Changing a nanobody against a DUF559 domain-containing protein

The target is a DUF559 domain-containing protein with this sequence: MHVQARVVDERGVVLARVDFLFDQGVIGEFDGRVKYSSHLRPGETSADVVFREKLREDALREAGWIVIRWTWAVLAHPDRLIQRIRRALDEAHRQQRPSRLWVPAA

The starting binder is a nanobody, numbered sequentially along its chain: QVQLQESGGGLVQAGDSLRLSCTTSGSTSGIIGIGWFRQAPGEEREFGASINSDGSTEYADSVKGRFTISRDNAKNTVYLQMNSLKAEDTAVYYCAALSRDRGSIRGFDVYWGQGTQVTVSS

Predicted structure:
Amino acid sequence: MHVQARVVDERGVVLARVDFLFDQGVIGEFDGRVKYSSHLRPGETSADVVFREKLREDALREAGWIVIRWTWAVLAHPDRLIQRIRRALDEAHRQQRPSRLWVPAA
Amino acid sequence: QVQLQESGGGLVQAGDSLRLSCTTSGSTSGIIGIGWFRQAPGEEREFGASINSDGSTEYADSVKGRFTISRDNAKNTVYLQMNSLKAEDTAVYYCAALSRDRGSIRGFDVYWGQGTQVTVSS
Repeated sequence: MHVQARVVDERGVVLARVDFLFDQGVIGEFDGRVKYSSHLRPGETSADVVFREKLREDALREAGWIVIRWTWAVLAHPDRLIQRIRRALDEAHRQQRPSRLWVPAA
Repeated sequence: QVQLQESGGGLVQAGDSLRLSCTTSGSTSGIIGIGWFRQAPGEEREFGASINSDGSTEYADSVKGRFTISRDNAKNTVYLQMNSLKAEDTAVYYCAALSRDRGSIRGFDVYWGQGTQVTVSS
């Protein structure tokens, strides 16, 4: 598992920097913020942020990654989170994708 | 290896305010965020509020508008300002640090403080 890894395409272009990367094909995203209202770019609405985050997640999935998300609330129940991660890793293994490209954090 | 120390708990009356403190020490450079949780007798531990390393905050619906989380990076301390306290806020309050993990299947570690009692009498 790697933190703050950069997912890349076949040309090495960075698609996204992700919170957690499991090199068996799973990305973990810590999604516990009201980011759609508190992280607006200039001229951006909450709907724009939602759409931008959807495009980012779609790009990760198109690159062959399984994306799971969790919040602060699940940290009170760590066994539930571990089970979710393990199920995702099992699914990524079953998919047998040729490669999922990434580079470590700088 | 992150150590957390809560302080500021006590006995207060409904409508009062308290400020809890969570001081972190040890290997703090990997901390991604700090959260406050609470556990009433006979209940599961529940999320209250959090502040991430980028400064973003989150609140449970039950405390939103009454509690404010903030931090002082120079003191390695996160504060929970609790206003308009209710009897339902009576609980042991725990802070937790979410920290990067270098190789486990979980991908991160969660470190917990020992808790501080808050009792709100009606």

Every structure and every effect on binding here is a computational prediction, and none has been measured.

Is a binder with glutamate in place of Ser50 and arginine in place of Asp101 predicted to be a weaker or stronger partner for the target?

Result: Weaker, by the prediction. In the starting design, Ser50 of the binder's CDR2 loop rests against the target's Trp72 and hydrogen-bonds to it, while Asp101 in CDR3 only grazes the target's Met1. The changed binder cannot be placed on the target with confidence. A longer, charged side chain may fit poorly beside Trp72, but either change could be responsible. The starting design remains the current lead.

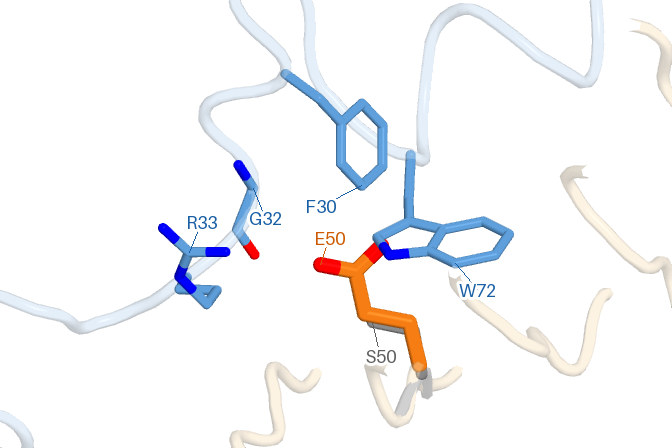
Glutamate in place of Ser50, overlaid on the earlier pose near target residues Phe30, Arg33 and Trp72, with the old side chain gray, the new one orange and the target's residues blue. Each close-up shows one of several predicted models, with close polar atoms joined by dashes; only those that persist from model to model count as bonds in the text.

Does arginine in place of Ser56 cost anything in predicted binding?

Result: Yes, some modelled binding is lost. This CDR2 serine has no consistent contact with the target, and the arginine design has no reliable pose, so the contacts do not explain the loss. The change is dropped.

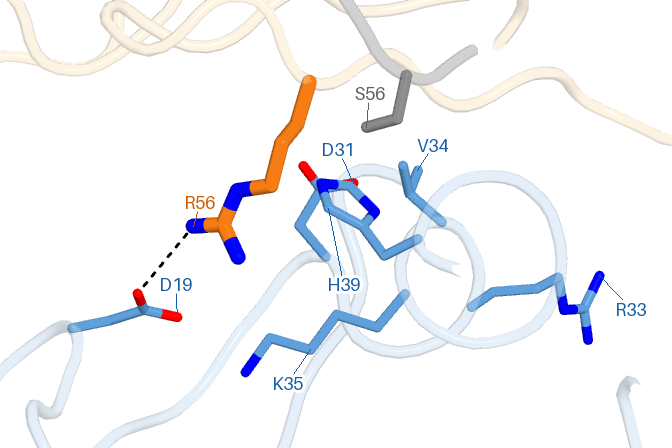
Arginine in place of Ser56, with the target's Asp31, Arg33, Val34 and Lys35.

Would glutamate in place of Ser56, with proline in place of Glu58, be expected to mature affinity?

Result: No, the pair erodes predicted affinity. Glu58, also in CDR2, only brushes the target's Gly32, Arg33 and Trp72, and the binder's position becomes uncertain after the changes. Proline restricts the backbone and could distort this stretch, though its effect cannot be separated from that of the new glutamate. Neither is kept.

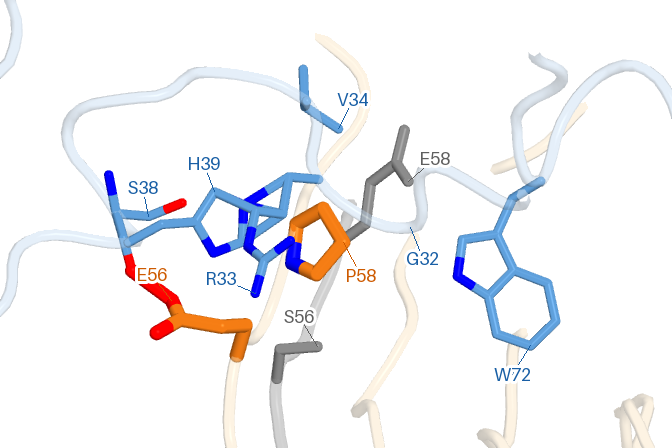
Glutamate in place of Ser56 and proline in place of Glu58, with the target's Gly32, Arg33, Val34 and Trp72.

Does tyrosine in place of Leu98 make a better predicted binder than the current lead?

Result: Yes, it is computed to be the better binder. Leu98 in CDR3 sits against the target's Phe30, Trp72 and Leu75. Tyrosine keeps those contacts and adds a hydrogen bond to the target's Trp70, and its ring plausibly suits such aromatic surroundings. Elsewhere, the binder's Ile32 and Phe37 gain contact with the target's Phe30 and Leu75 respectively, and its Glu44 gains a hydrogen bond to the target's His77, while its Arg100 eases off the target's Val3. This design becomes the current lead.

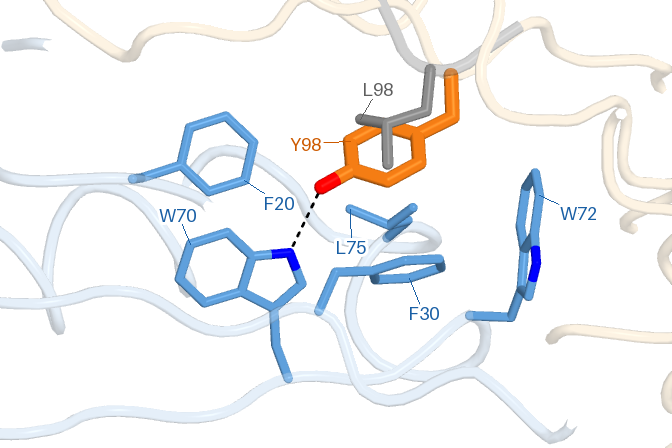
Tyrosine in place of Leu98, with the target's Phe20, Phe30, Trp70, Trp72 and Leu75.

Do serine in place of Ile34 and arginine in place of Ser56 weaken predicted binding?

Result: Yes, the modelled binder is far weaker. Ile34 in CDR1 hardly reaches the target's Trp72, while Ser56 in the current lead lies against the target's Val34. No dependable pose emerges with the changes. Serine may remove hydrophobic support within the nanobody, but Arg56 has already fared poorly alone, so the blame may be shared. Both are discarded.

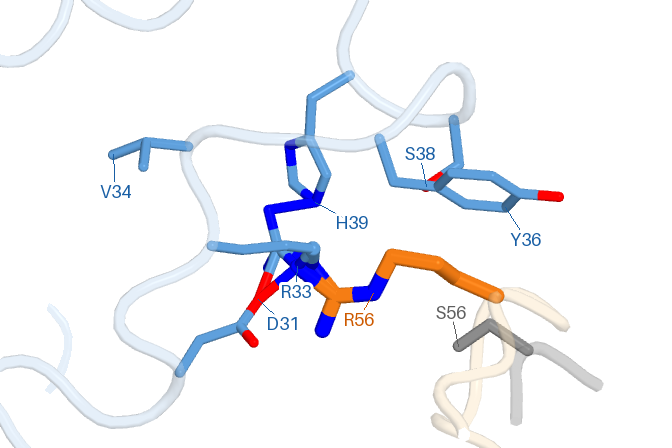
Arginine in place of Ser56, with the target's Arg33, Val34, Tyr36 and Ser38.

How do leucine in place of Tyr98 and proline in place of Arg106 affect computed affinity?

Result: Predicted affinity decreases. Returning to leucine gives up the hydrogen bond to the target's Trp70. Further along CDR3, Arg106 leans on the target's Ile82, whereas proline meets its Phe22 and Ile85. The binder's Val110 also shifts from the target's Pro78 to Leu75, and its Arg45 loses a backbone hydrogen bond to the target's His77. Undoing the tyrosine gain probably contributes, leaving proline's own effect unknown. The current lead stands.

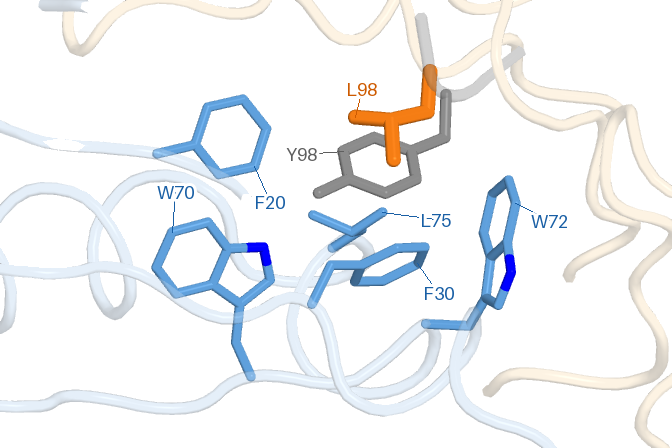
Leucine in place of Tyr98, with the target's Phe30, Trp70, Trp72 and Leu75.

Is the design with aspartate in place of Asn52 modelled as a weaker or stronger partner?

Result: Weaker, the prediction suggests. Asn52 in CDR2 hydrogen-bonds to the target's Trp72, while aspartate makes no lasting contact. The two are nearly the same size, so the added charge or the missing amide donor is the likely cause. The binder's Val110 shifts and its Arg45 loses its bond just as in the previous design. Asn52 stays.

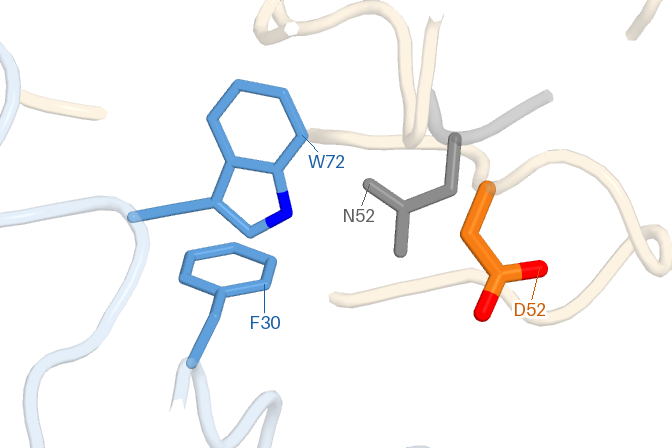
Aspartate in place of Asn52, with the target's Phe30 and Trp72.

Is there a predicted cost to lysine in place of Gly33 together with leucine in place of Arg106?

Result: Yes, computed binding falls sharply. Gly33 in CDR1 skims the target's Trp72 and Arg106 contacts the target's Ile82, but the new design cannot be positioned reliably. Glycine has no side chain, and there may be no room for lysine, although this pair does not isolate that effect. Neither change goes forward.

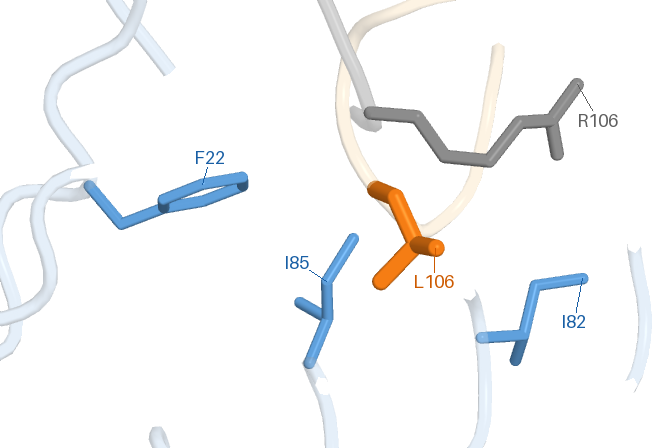
Leucine in place of Arg106, with the target's Phe22, Ile82 and Ile85.

Would phenylalanine in place of Tyr98 and tryptophan in place of Phe108 count as affinity-maturing in the prediction?

Result: Yes, together they mature predicted affinity. Phe98 gives up tyrosine's hydrogen bond but nestles against the target's Phe20 and Trp70 as well as Phe30, Trp72 and Leu75, so that bond appears dispensable. Also in CDR3, Phe108 contacts the target's Phe20, Trp70 and Leu81, whereas the larger tryptophan spans Phe20, Phe22, Leu81, Ile82 and Ile85. The binder's Arg100 also returns to the target's Val3. Covering more hydrophobic surface is a likely explanation, with the credit belonging to the pair. This design is now the current lead.

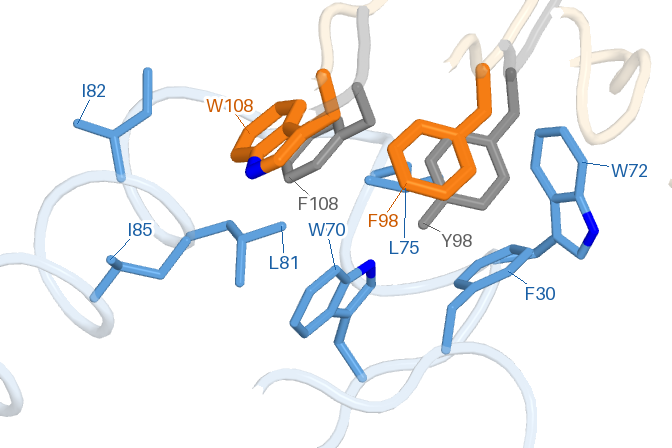
Phenylalanine in place of Tyr98 and tryptophan in place of Phe108, with the target's Phe30, Trp70, Trp72, Leu75, Leu81, Ile82 and Ile85.

Is a binder with aspartate in place of Glu58 and glycine in place of Arg102 expected to beat the current lead?

Result: No, they are predicted to be on par. Asp58 forms a salt bridge with the target's Arg33, which glutamate only brushes, and glycine in CDR3 loses Arg102's faint touch on the target's Val3. Salt bridges often add little because both charges already interact well with water, or the two changes may offset each other. The current lead is unchanged.

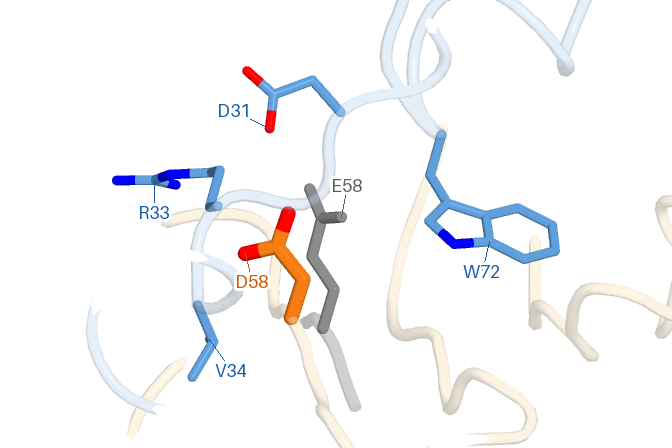
Aspartate in place of Glu58, with the target's Asp31, Arg33, Val34 and Trp72.

Do tyrosine in place of Asn52 and tyrosine in place of Gly107 make a weaker modelled binder?

Result: Yes, a much weaker one is predicted. The changes replace the asparagine that bonds to the target's Trp72 and a CDR3 glycine lying just within reach of the target's Met1 and Phe20. With no trustworthy pose to inspect, crowding by either large ring is only a guess. Both are set aside.

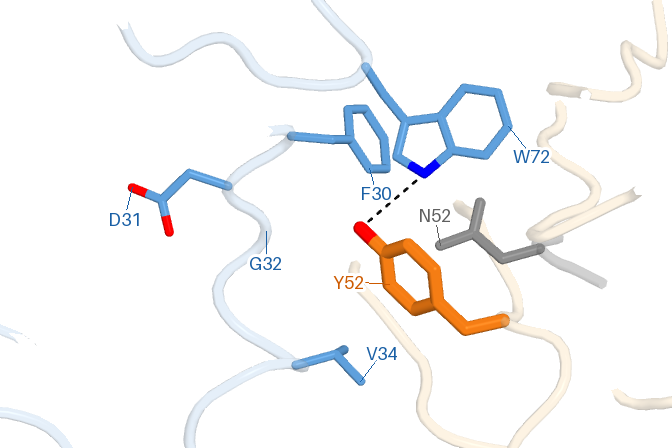
Tyrosine in place of Asn52, with the target's Phe30, Asp31, Val34 and Trp72.

What does tyrosine in place of Arg100 do to predicted affinity?

Result: There is no discernible effect on computed affinity. Arg100 in CDR3 rests on the target's Val3. Tyrosine keeps that contact, reaches the target's Phe20 and hydrogen-bonds to its Gln4, a reminder that extra contacts need not make a better design. Arg100 is retained.

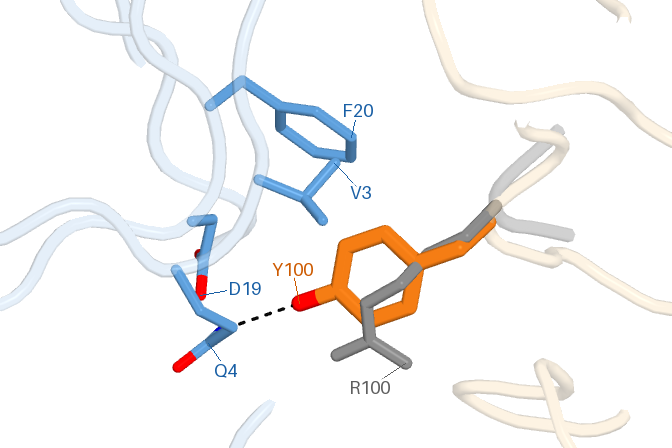
Tyrosine in place of Arg100, with the target's Val3, Gln4, Asp19 and Phe20.

Does leucine in place of Phe98 give a weaker or stronger predicted partner?

Result: Far weaker, as modelled. Phe98 lies among the target's Phe20, Phe30, Trp70, Trp72 and Leu75, and with leucine the binder has no convincing placement. This single change is good evidence that a ring suits the site. Leucine does support a pose in earlier designs carrying Phe108, which hints that Trp108 depends on what occupies position 98. Phe98 stays.

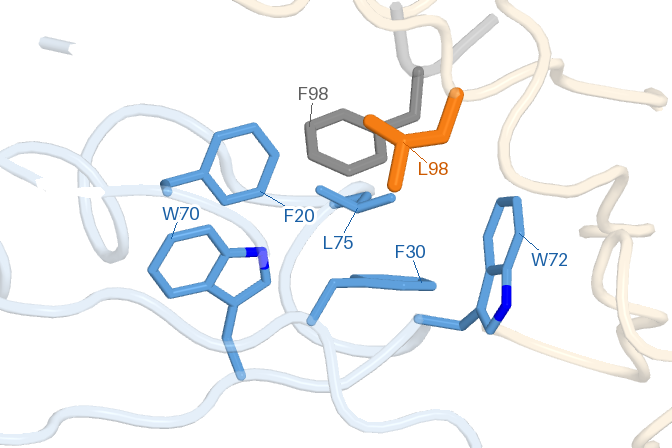
Leucine in place of Phe98, with the target's Phe20, Phe30, Trp70, Trp72 and Leu75.

Do arginine in place of Gly33 and leucine in place of Ser50 cost any computed binding?

Result: Yes, the predicted loss is large. Both original residues are small and lie beside the target's Trp72, and leucine cannot make serine's side-chain hydrogen bond. The new pose is uncertain. Every design that enlarges either position fares worse, consistent with tight space around Trp72, though neither position is changed alone. The current lead holds.

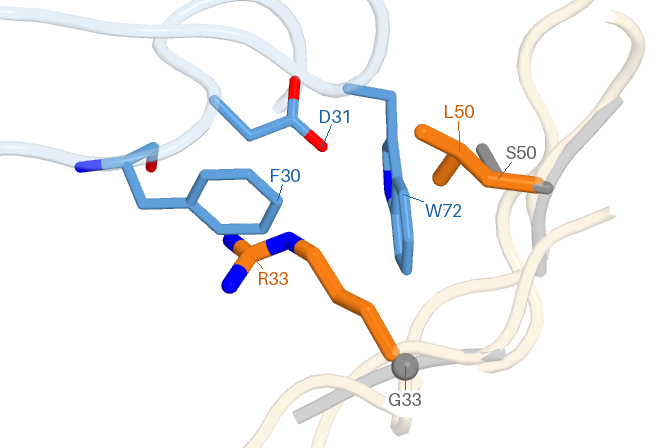
Arginine in place of Gly33 and leucine in place of Ser50, overlaid on the earlier pose with the target's Phe30, Asp31 and Trp72.

Would methionine in place of Phe98 and tyrosine in place of Val110 be expected to mature affinity?

Result: No, they severely erode predicted affinity. The changes remove the ring facing the target's aromatic cluster and enlarge a CDR3 valine that sits on the target's Pro78, leaving no well-defined pose. As with leucine, a hydrophobic chain may be a poor substitute for a ring at position 98, but Tyr110 could also be at fault. Neither is adopted.

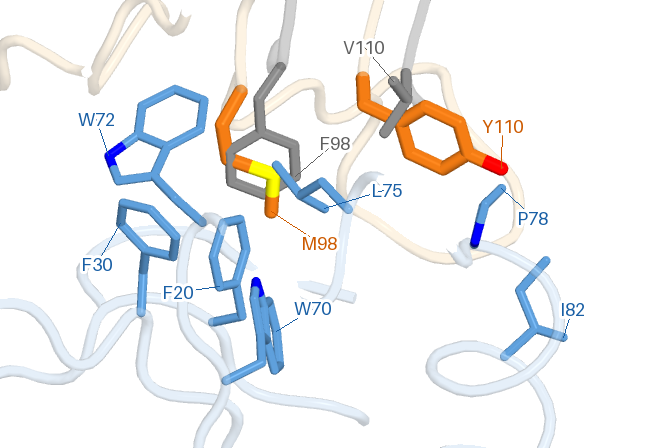
Methionine in place of Phe98 and tyrosine in place of Val110, with the target's Phe20, Phe30, Trp70, Trp72, Leu75 and Pro78.

With valine in place of Ile34 and methionine in place of Arg106, is the binder predicted to be better than the current lead?

Result: Yes, it is modelled as the better binder. Valine, like isoleucine, only grazes the target's Trp72. Methionine keeps arginine's contact with the target's Ile82 and extends to Ile85, and an uncharged, flexible chain plausibly suits this hydrophobic face of a helix. The visible gain is at position 106, but neither change is tested alone. Both are carried forward.

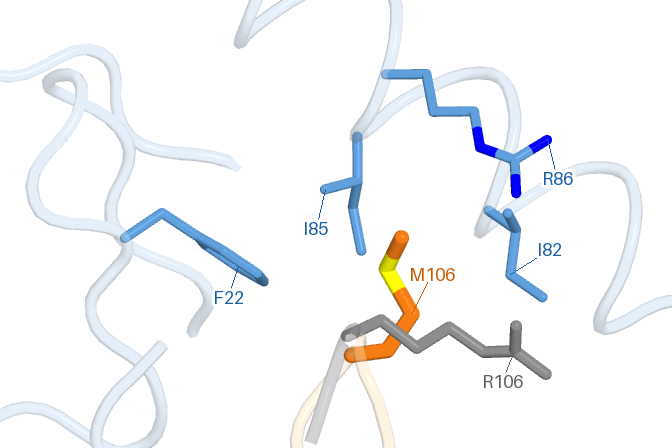
Methionine in place of Arg106, with the target's Phe22, Ile82, Ile85 and Arg86.

The best design overall carries Val34, Phe98, Met106 and Trp108. It is predicted to bind far better than the start, with moderate confidence in the modelled interface. Its sequence is: QVQLQESGGGLVQAGDSLRLSCTTSGSTSGIIGVGWFRQAPGEEREFGASINSDGSTEYADSVKGRFTISRDNAKNTVYLQMNSLKAEDTAVYYCAAFSRDRGSIMGWDVYWGQGTQVTVSS

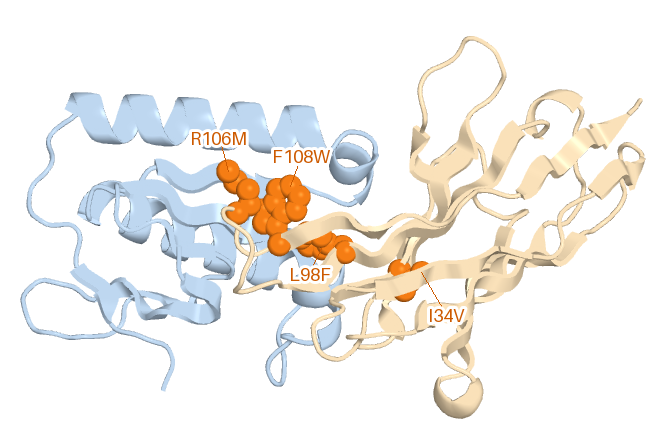
The whole final complex, with the target pale blue, the binder pale orange and the side chains that differ from the start as orange spheres.

Against this target, the predictions favor a CDR3 that covers hydrophobic surface. The clearest preference is for an aromatic ring at binder position 98, facing the target's Phe20, Phe30, Trp70, Trp72 and Leu75. Tryptophan at 108 and methionine at 106, each introduced as part of a pair, extend that cover to the target's Ile82 and Ile85.

Around the target's Trp72, they favor keeping the binder's small Gly33 and its neutral hydrogen-bonding residues Ser50 and Asn52. The framework also carries part of the modelled interface, though no design changes it: the binder's Phe37 and Phe47 lie against the target's Trp72, its Glu44 pairs with the target's His77 and Arg80, and its Trp112 joins CDR3's Val110 on the target's Pro78.

The predictions argue most directly against leucine at binder position 98, aspartate at 52 and arginine at 56. Paired changes also caution against bulky side chains at 33, 50 and 52. Designs that add contacts at 58 or 100 bring no predicted gain, so the favored route is to fill the hydrophobic patch while preserving the compact residues beside the target's Trp72.